The target was a putative toxin-antitoxin system toxin component of the PIN family.

Target sequence: MNIVLDTNVFISAVLWTGLPHEALKLIFASFQLVQSPETLVELENVLKRKKFQEILLKRNLDVGTIMKSLLMQCEVYTVSANTKRKMNTISIDDTDDLIFIGLALEAHAKYIVSGDEHLLKLKRTFDIDILTVQQFLGKSKS

Starting nanobody, numbered sequentially along the chain: QVQLVESGGGLVQPGRSLRLSCAASGYDLGIANIAWYRQAPGKQRELVASIPVLLFPDYADSVKGRFTISRDNGKNTVYLQMNSLKPEDTAVYYCNVGKNEYWGQGTQVTVSS

Structure prediction before any mutation:
């Protein structure tokens, strides 16, 4: 079952303990994390921001190591022209969030896990549920 | 092609410390999920500590606060610092890479008066 994490959830999961970290553990154990070229570029650009450099050094990590390790553990999907046309039917306040929806559509993801209120307001788009980290963890417990 | 070599085991008195090393060739430990396991005589192999790349280190309850897993990517080596050793820590310690894909030969740790 394919899962999309928004960029900030993924970064929080890697850099700090907490609910995002627990979600990433579960995804690696029981699900399949997916990426697209667009989400990978955004992740790399965000991780290069100055505010993350101190915590990266403290964790003995760099952006390249994170990206290489992620690529070993995820599946990458190229978002097709058909999927991009479907995305034009979606009304969302922040168009930067469309990359996660496009990936989720292309990869037939079950969930998008996000803290972004603009994505969360959609609740569900096509057959994709958009959940907070806490909601995702609640659904995955038996 | 892939080789993992554990070292640093030995005979020590309770309360003392040891540092185990796992050196790799043919595999880049800097981007790998790595774990230490141990197996006492007559018992099943158990997880002691793990250090994934994208997750924080994790420890068995029996060793939390006493053992520390770390890596030195420059030396392609992973360490297990074992402090406050107890007789129940006596076992062969193995390093493991890639969700049980590769195993070392093991190093014996004996904690005895």
């Amino acid at each position: 079952m394919n899962i999309v994490l928004d960029t900030n959830v993924f970064i929080s999961a890697v850099l700090w303990t907490g609910l995002p970290h627990e979600a990433l553990k579960l995804i690696f154990a029981s699900f399949q994390l997916v990426q697209s070229p667009e989400t990978l570029v955004e992740l790399e650009n965000v991780l290069k921001r100055k505010k993350f450099q101190e915590i990266l050094l403290k964790r003995n990590l760099d952006v390249g190591t994170i990206m290489k390790s992620l690529l070993m553990q995820c599946e990458v999907y190229t978002v097709s022209a058909n999927t991009k046309r479907k995305m034009n039917t979606i009304s969302i306040d922040d168009t930067d969030d469309l990359i996660f929806i496009g990936l989720a559509l292309e990869a037939h993801a079950k969930y998008i896990v996000s803290g972004d209120e603009h994505l969360l307001k959609l609740k569900r788009t096509f057959d994709i549920d958009i959940l907070t980290v806490q909601q995702f963890l609640g659904k995955s417990k038996s | 092609q892939v080789q993992l070599v554990e070292s640093g085991g030995g005979l020590v008195q309770p309360g003392r410390s040891l540092r185990l090393s796992c050196a790799a060739s043919g595999y880049d430990l800097g981007i790998a999920n790595i774990a230490w396991y141990r197996q006492a005589p007559g018992k099943q192999r158990e997880l002691v500590a793990s250090i994934p790349v994208l997750l924080f280190p994790d420890y068995a309850d029996s060793v939390k606060g006493r053992f520390t897993i770390s890596r030195d990517n420059g030396k392609n080596t992973v360490y297990l610092q074992m402090n406050s050793l107890k007789p129940e820590d006596t076992a062969v310690y193995y390093c493991n890479v890639g969700k049980n894909e590769y195993w070392g030969q093991g190093t014996q740790v004996t904690v005895s008066s």

All structures, and every verdict on whether a swap strengthened, weakened or preserved binding, were computed rather than measured.

## Design 1: L55S + F56Y

Both swaps fell in the binder's CDR2 loop. Leu55 lay against the target's His21, Leu24, Lys25 and Phe28, and Phe56 against its Leu15, Trp16, Thr17, His21 and Arg59. With this pair included, the binder was predicted to underperform the starting design. No reliable binding pose emerged. Serine removed nonpolar surface and tyrosine added a hydroxyl, and either could have been responsible.

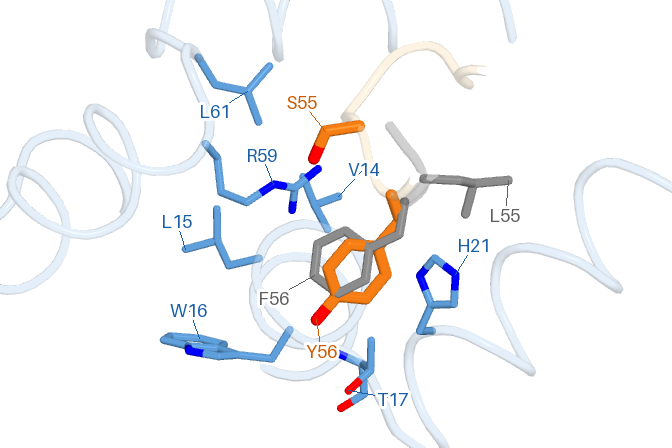
L55S + F56Y overlaid on the earlier pose, with old side chains gray, new ones orange and target residues, including Trp16, His21 and Arg59, blue. In every panel, a dashed line is a polar contact in that particular model; the discussion ignores those that don't recur across predictions.

## Design 2: I34T + F56P

The binder's Ile34, in CDR1, had no consistent target contact, whereas Phe56 met the patch around the target's Trp16. The modelled interface after these swaps was plausibly less stable. The binder could not be placed with confidence, perhaps because proline removed the aromatic ring and constrained the backbone.

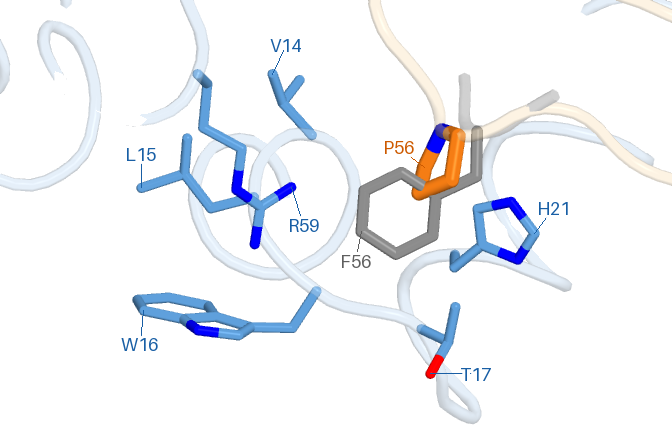
F56P beside target Leu15, Trp16 and His21.

## Design 3: F56M

This swap changed only the binder's ring beside the target's Trp16 and His21. As a variant of the starting design, F56M was predicted to be a weaker binder. Its pose was uncertain. Methionine is nonpolar but flexible, so hydrophobicity alone seemed insufficient here.

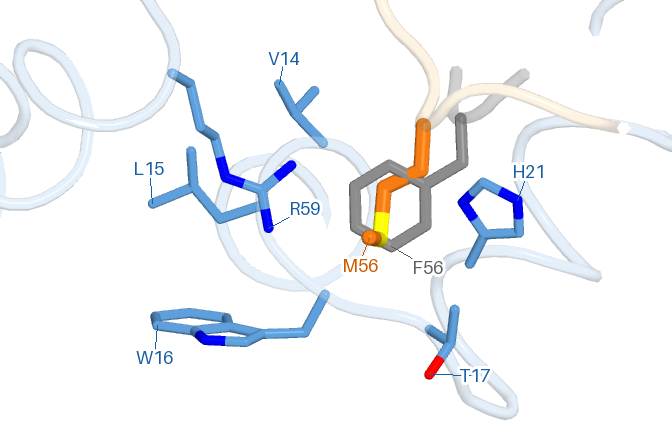
F56M near target Trp16, His21 and Arg59.

## Design 4: I34T

The binder's Ile34, which made no lasting contact with the target, became the smaller, more polar threonine. With I34T, the predicted hold on the target tightened, and the swap was carried forward. Thr34 made no lasting contact either, so the contacts did not explain the gain. The result did point to F56P as the liability in design 2.

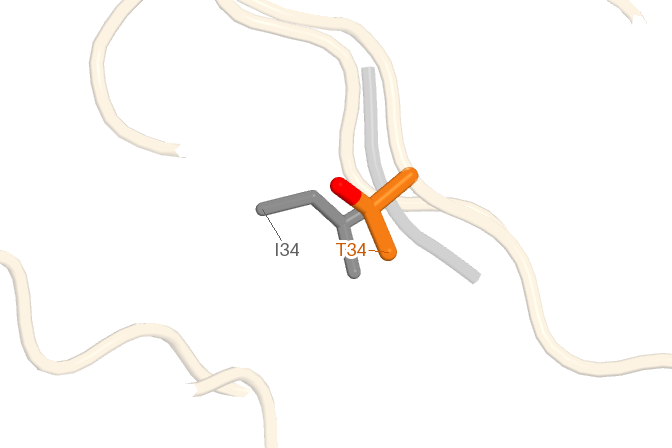
I34T, with no target residue near enough to draw.

## Design 5: F56N

A small polar amide replaced the binder's Phe56, which rested against the target's Leu15 to Thr17 stretch. Introducing F56N greatly decreased predicted affinity relative to the best design so far. No dependable pose was found. Asparagine probably lacked the broad nonpolar face that suited this patch.

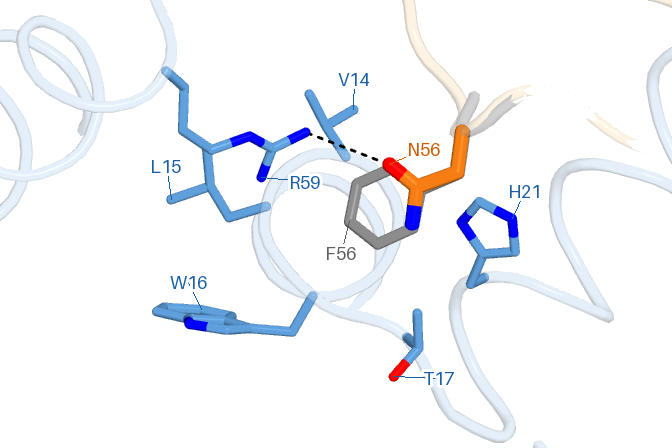
F56N with target Leu15, Trp16 and Thr17.

## Design 6: G30I + L55I

The binder's Gly30, in CDR1, grazed the target's Thr65, while Leu55 nestled by its Leu24 and Phe28. The pair was computed to be strongly unfavorable for binding. The binder's placement was unresolved. Added bulk at position 30 or branching nearer the backbone at position 55 might have spoiled the fit.

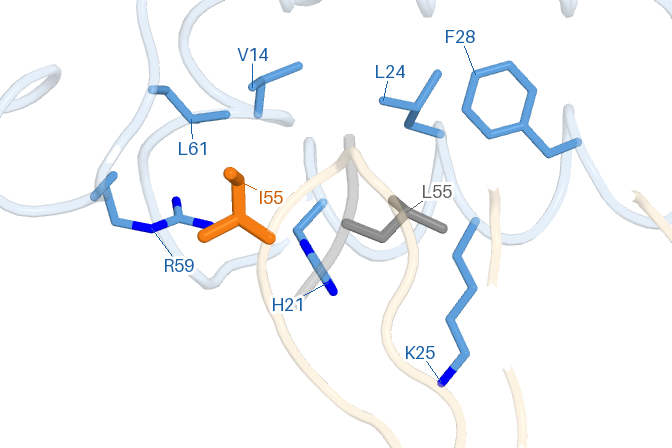
L55I overlaid on the earlier pose, near target Leu24, Lys25 and Phe28.

## Design 7: F56L + D58E

In the binder's CDR2, Phe56 adjoined the target's Trp16, and Asp58 formed a salt bridge with its Lys25. As long as both swaps were included, the binder was expected to trail the best design so far. Without a trustworthy pose, the contacts could not distinguish the effect of losing the ring from that of lengthening the acid.

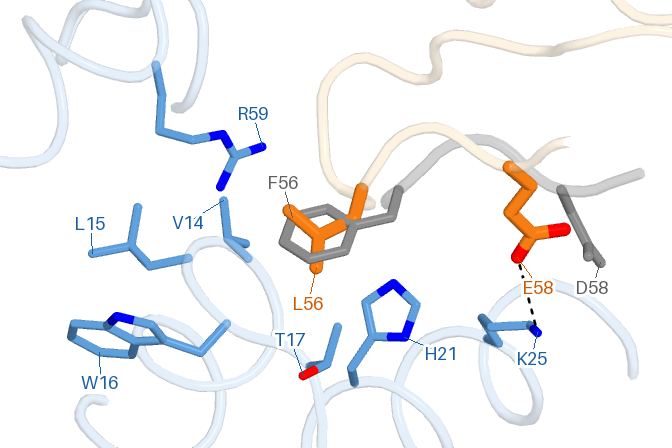
F56L + D58E with target Trp16, His21 and Lys25.

## Design 8: F56I

Isoleucine replaced the binder's Phe56, whose ring reached the target's Trp16, His21 and Arg59. The computed interface after F56I was plausibly far less stable. No convincing pose remained. A side chain branched close to the backbone probably imitated a long, flat one poorly.

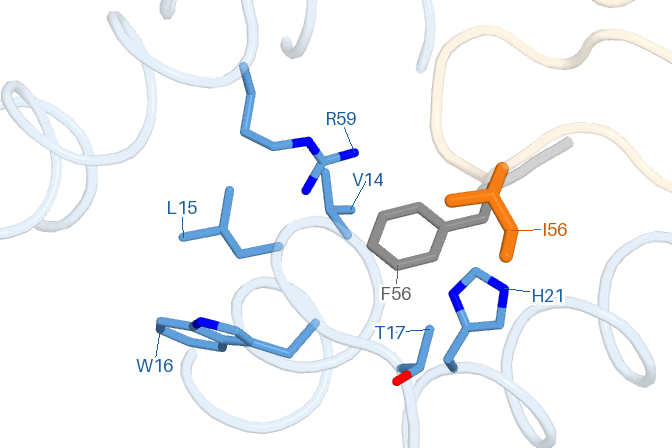
F56I among target Trp16, His21 and Arg59.

## Design 9: L55D

This swap put a negative charge where the binder's Leu55 touched the target's His21, Leu24, Lys25 and Phe28. The variant was predicted to be a much weaker binder than the best design so far. It could not be positioned reliably. Despite the nearby lysine, stripping water from a carboxylate beside leucine and phenylalanine was likely costly.

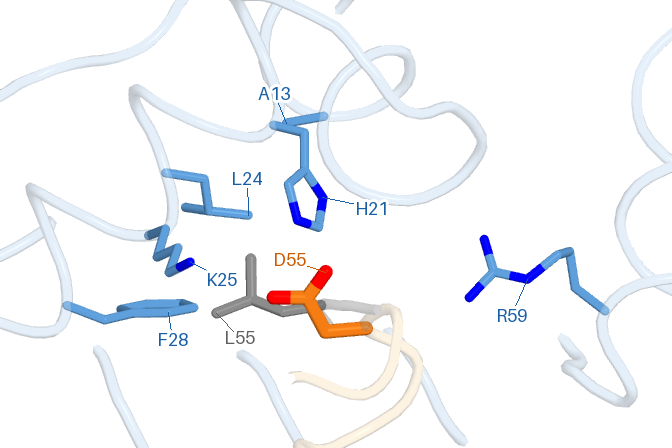
L55D overlaid on the earlier pose, beside target Leu24, Lys25 and Phe28.

## Design 10: I31P

Proline replaced the binder's Ile31, a CDR1 residue that leaned on the target's Met72 in the best design so far. With I31P, the modelled hold tightened, and the swap was kept alongside I34T. Pro31 retained the Met72 contact, also met the target's Lys68 and Ser69, and formed a backbone hydrogen bond to Ser69. Its rigid ring may have settled the loop against this helix.

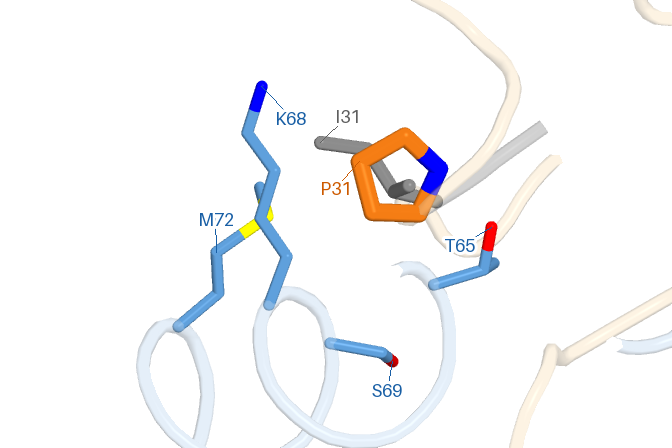
I31P facing target Lys68, Ser69 and Met72.

## Design 11: F56H

A smaller, more polar ring replaced the binder's Phe56, which spanned the patch containing the target's Leu15 and Arg59. Introducing F56H decreased the computed affinity. His56 still touched the target's Trp16, Thr17 and His21 but lost Leu15 and Arg59, suggesting that ring size and nonpolar character mattered as well as flatness.

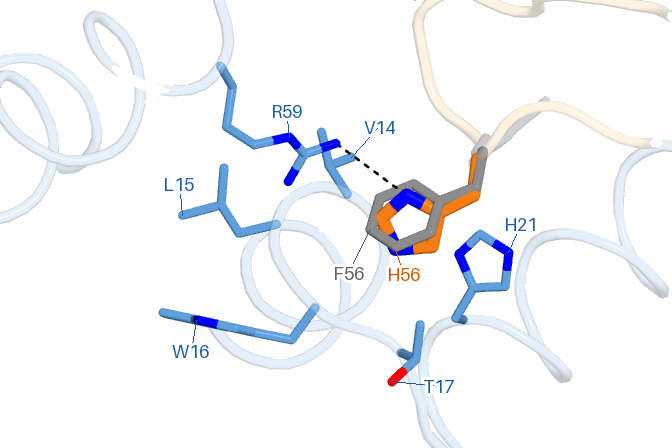
F56H with target Leu15, Trp16, His21 and Arg59.

## Design 12: P31I + F56G

The binder's Pro31, hydrogen-bonded to the target's Ser69, reverted to isoleucine, and Phe56 gave up its side chain beside the target's Trp16. The combination was predicted to be highly unfavorable for binding. No clear pose was obtained. Both swaps probably contributed, since one undid a gain and the other emptied a sensitive position.

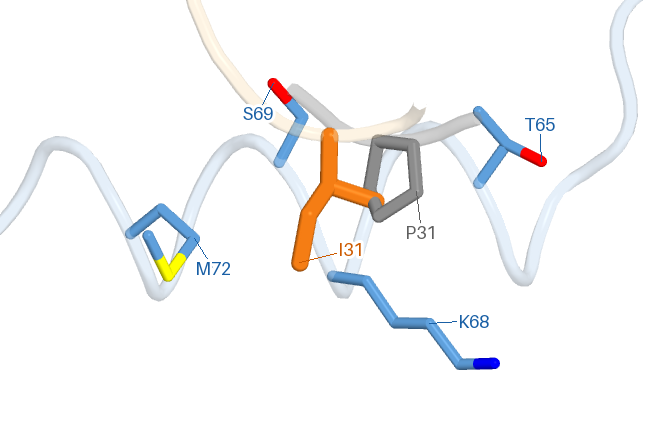
P31I near target Lys68, Ser69 and Met72.

## Design 13: L55Y

Tyrosine enlarged the binder's position 55, where leucine fitted among the target's His21, Leu24, Lys25 and Phe28. With L55Y included, the binder was expected to fall far short of the best design so far. Tyr55 lost Leu24 while keeping the other contacts. The ring may have been too bulky to sit as leucine had.

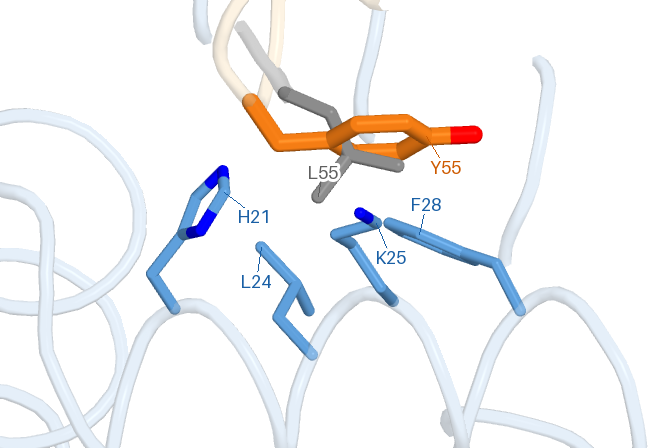
L55Y among target His21, Leu24, Lys25 and Phe28.

## Design 14: N33T + L54R

The binder's Asn33, in CDR1, hydrogen-bonded to the target's Gln73. In CDR2, Leu54 sat among the target's Phe10, Val14, Phe28, Ile66, Ser69 and Leu70. After these swaps, the modelled interface was plausibly much less stable. No credible pose resulted. Charged arginine likely suited that largely hydrophobic pocket poorly, although threonine might also have forfeited the hydrogen bond.

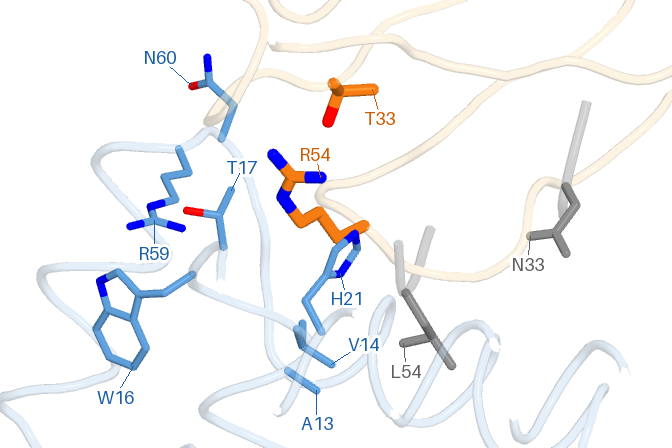
N33T + L54R with target Val14, Trp16, His21 and Arg59.

## Design 15: F56L

Leucine was now the sole swap, replacing the binder's ring against the target's Leu15, Trp16, Thr17, His21 and Arg59. As a variant of the best design so far, F56L was a weaker binder in the prediction. Leu56 kept only His21, apparently lacking the reach and flat face to cover the neighboring target loop.

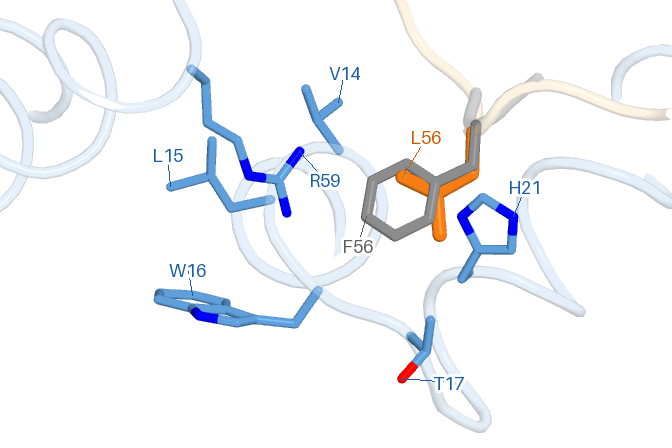
F56L beside target Trp16, Thr17 and His21.

## Design 16: D58E

The binder's Asp58, paired with the target's Lys25, was lengthened by a methylene group. With D58E, the predicted hold was essentially unchanged, and the swap was not kept. Glu58 preserved the salt bridge, although the binder's Phe56 lost touch with the target's Leu15. Either acid seemed adequate, which implicated F56L in design 7.

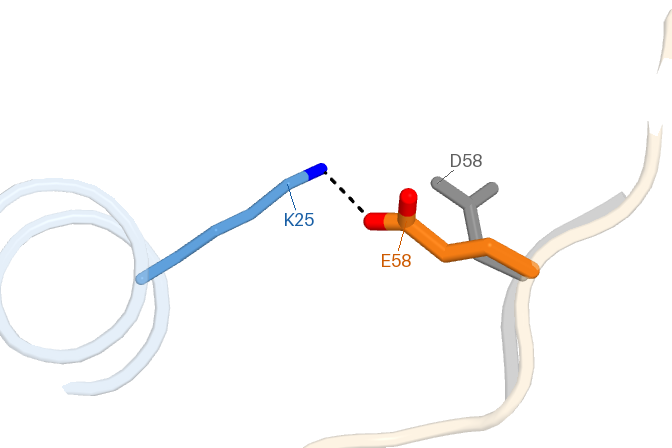
D58E and target Lys25.

## Design 17: P31G + A32P

These swaps shifted the proline one step along CDR1. The binder's Pro31 had rested on the target's Lys68, Ser69 and Met72, while Ala32 only brushed Met72. Introducing the pair sharply decreased predicted affinity. Gly31 merely skimmed Ser69, Pro32 stayed marginal at Met72, and the binder's Asn33 lost its hydrogen bond to the target's Gln73. Proline's benefit apparently depended on its exact position.

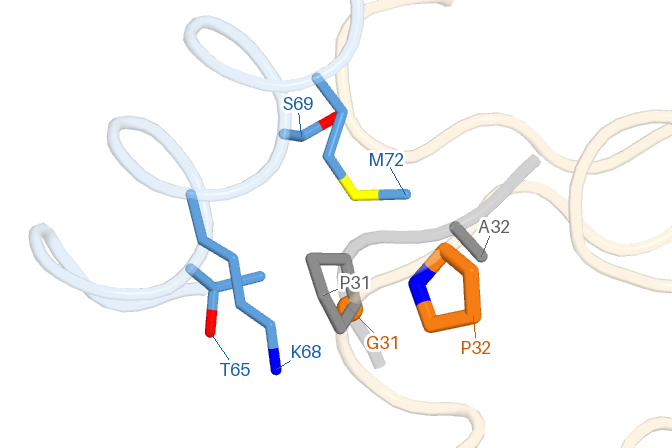
P31G + A32P along target Lys68, Ser69 and Met72.

## Design 18: G30S + A32V

The binder's Gly30 and Ala32 made only glancing contact with the target's Thr65 and Met72, respectively. Enlarging both was computed to be favorable for binding, and the pair was kept. Ser30 still only grazed Thr65, but Val32 sat firmly against Met72. That added nonpolar contact was a plausible cause, though neither swap was tested alone.

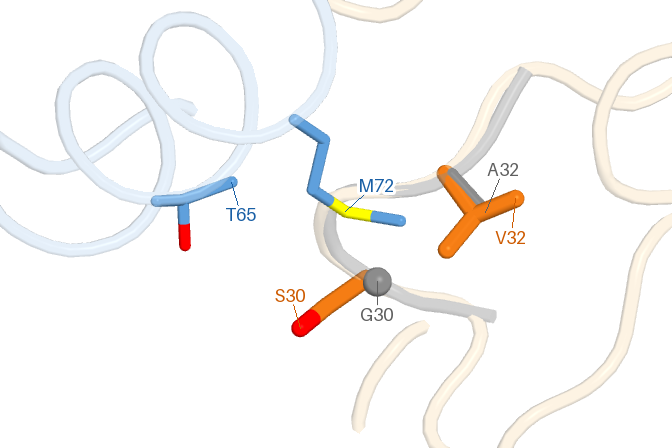
G30S + A32V beside target Thr65 and Met72.

## What the predictions favored

The best design overall carried G30S + I31P + A32V + I34T. It was predicted to bind far better than the start, with moderate confidence in its modelled interface.

Final sequence: QVQLVESGGGLVQPGRSLRLSCAASGYDLSPVNTAWYRQAPGKQRELVASIPVLLFPDYADSVKGRFTISRDNGKNTVYLQMNSLKPEDTAVYYCNVGKNEYWGQGTQVTVSS

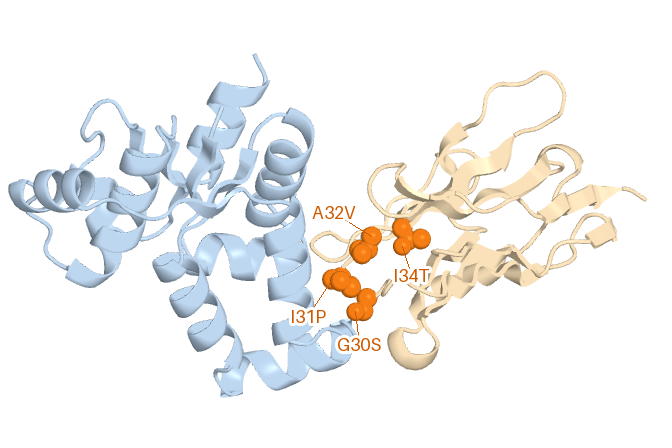
The final complex, with the target pale blue, the binder pale orange and the side chains of G30S + I31P + A32V + I34T as orange spheres.

The predictions favored keeping the binder's nonpolar CDR2 core: Leu54 in the pocket between target helices, Leu55 against the target's Leu24 and Phe28, and Phe56 across the patch around its Trp16. Position 55 appeared to need leucine's size and shape, and position 56 a large, nonpolar aromatic ring. Every design that altered this core fared worse, although Leu54 was changed only in a pair. Beside the core, Val53 touched the target's Ser69, and either acid at position 58 paired with its Lys25.

The predicted gains all came from CDR1. The favored loop placed Pro31 against the target's Lys68, Ser69 and Met72, set Val32 (introduced with Ser30) against Met72, and kept Asn33 hydrogen-bonded to the target's Gln73. Thr34 helped without steady contact. The predictions argued against putting charged or polar groups into the CDR2 core, exchanging its side chains for other nonpolar shapes, or moving the proline away from position 31.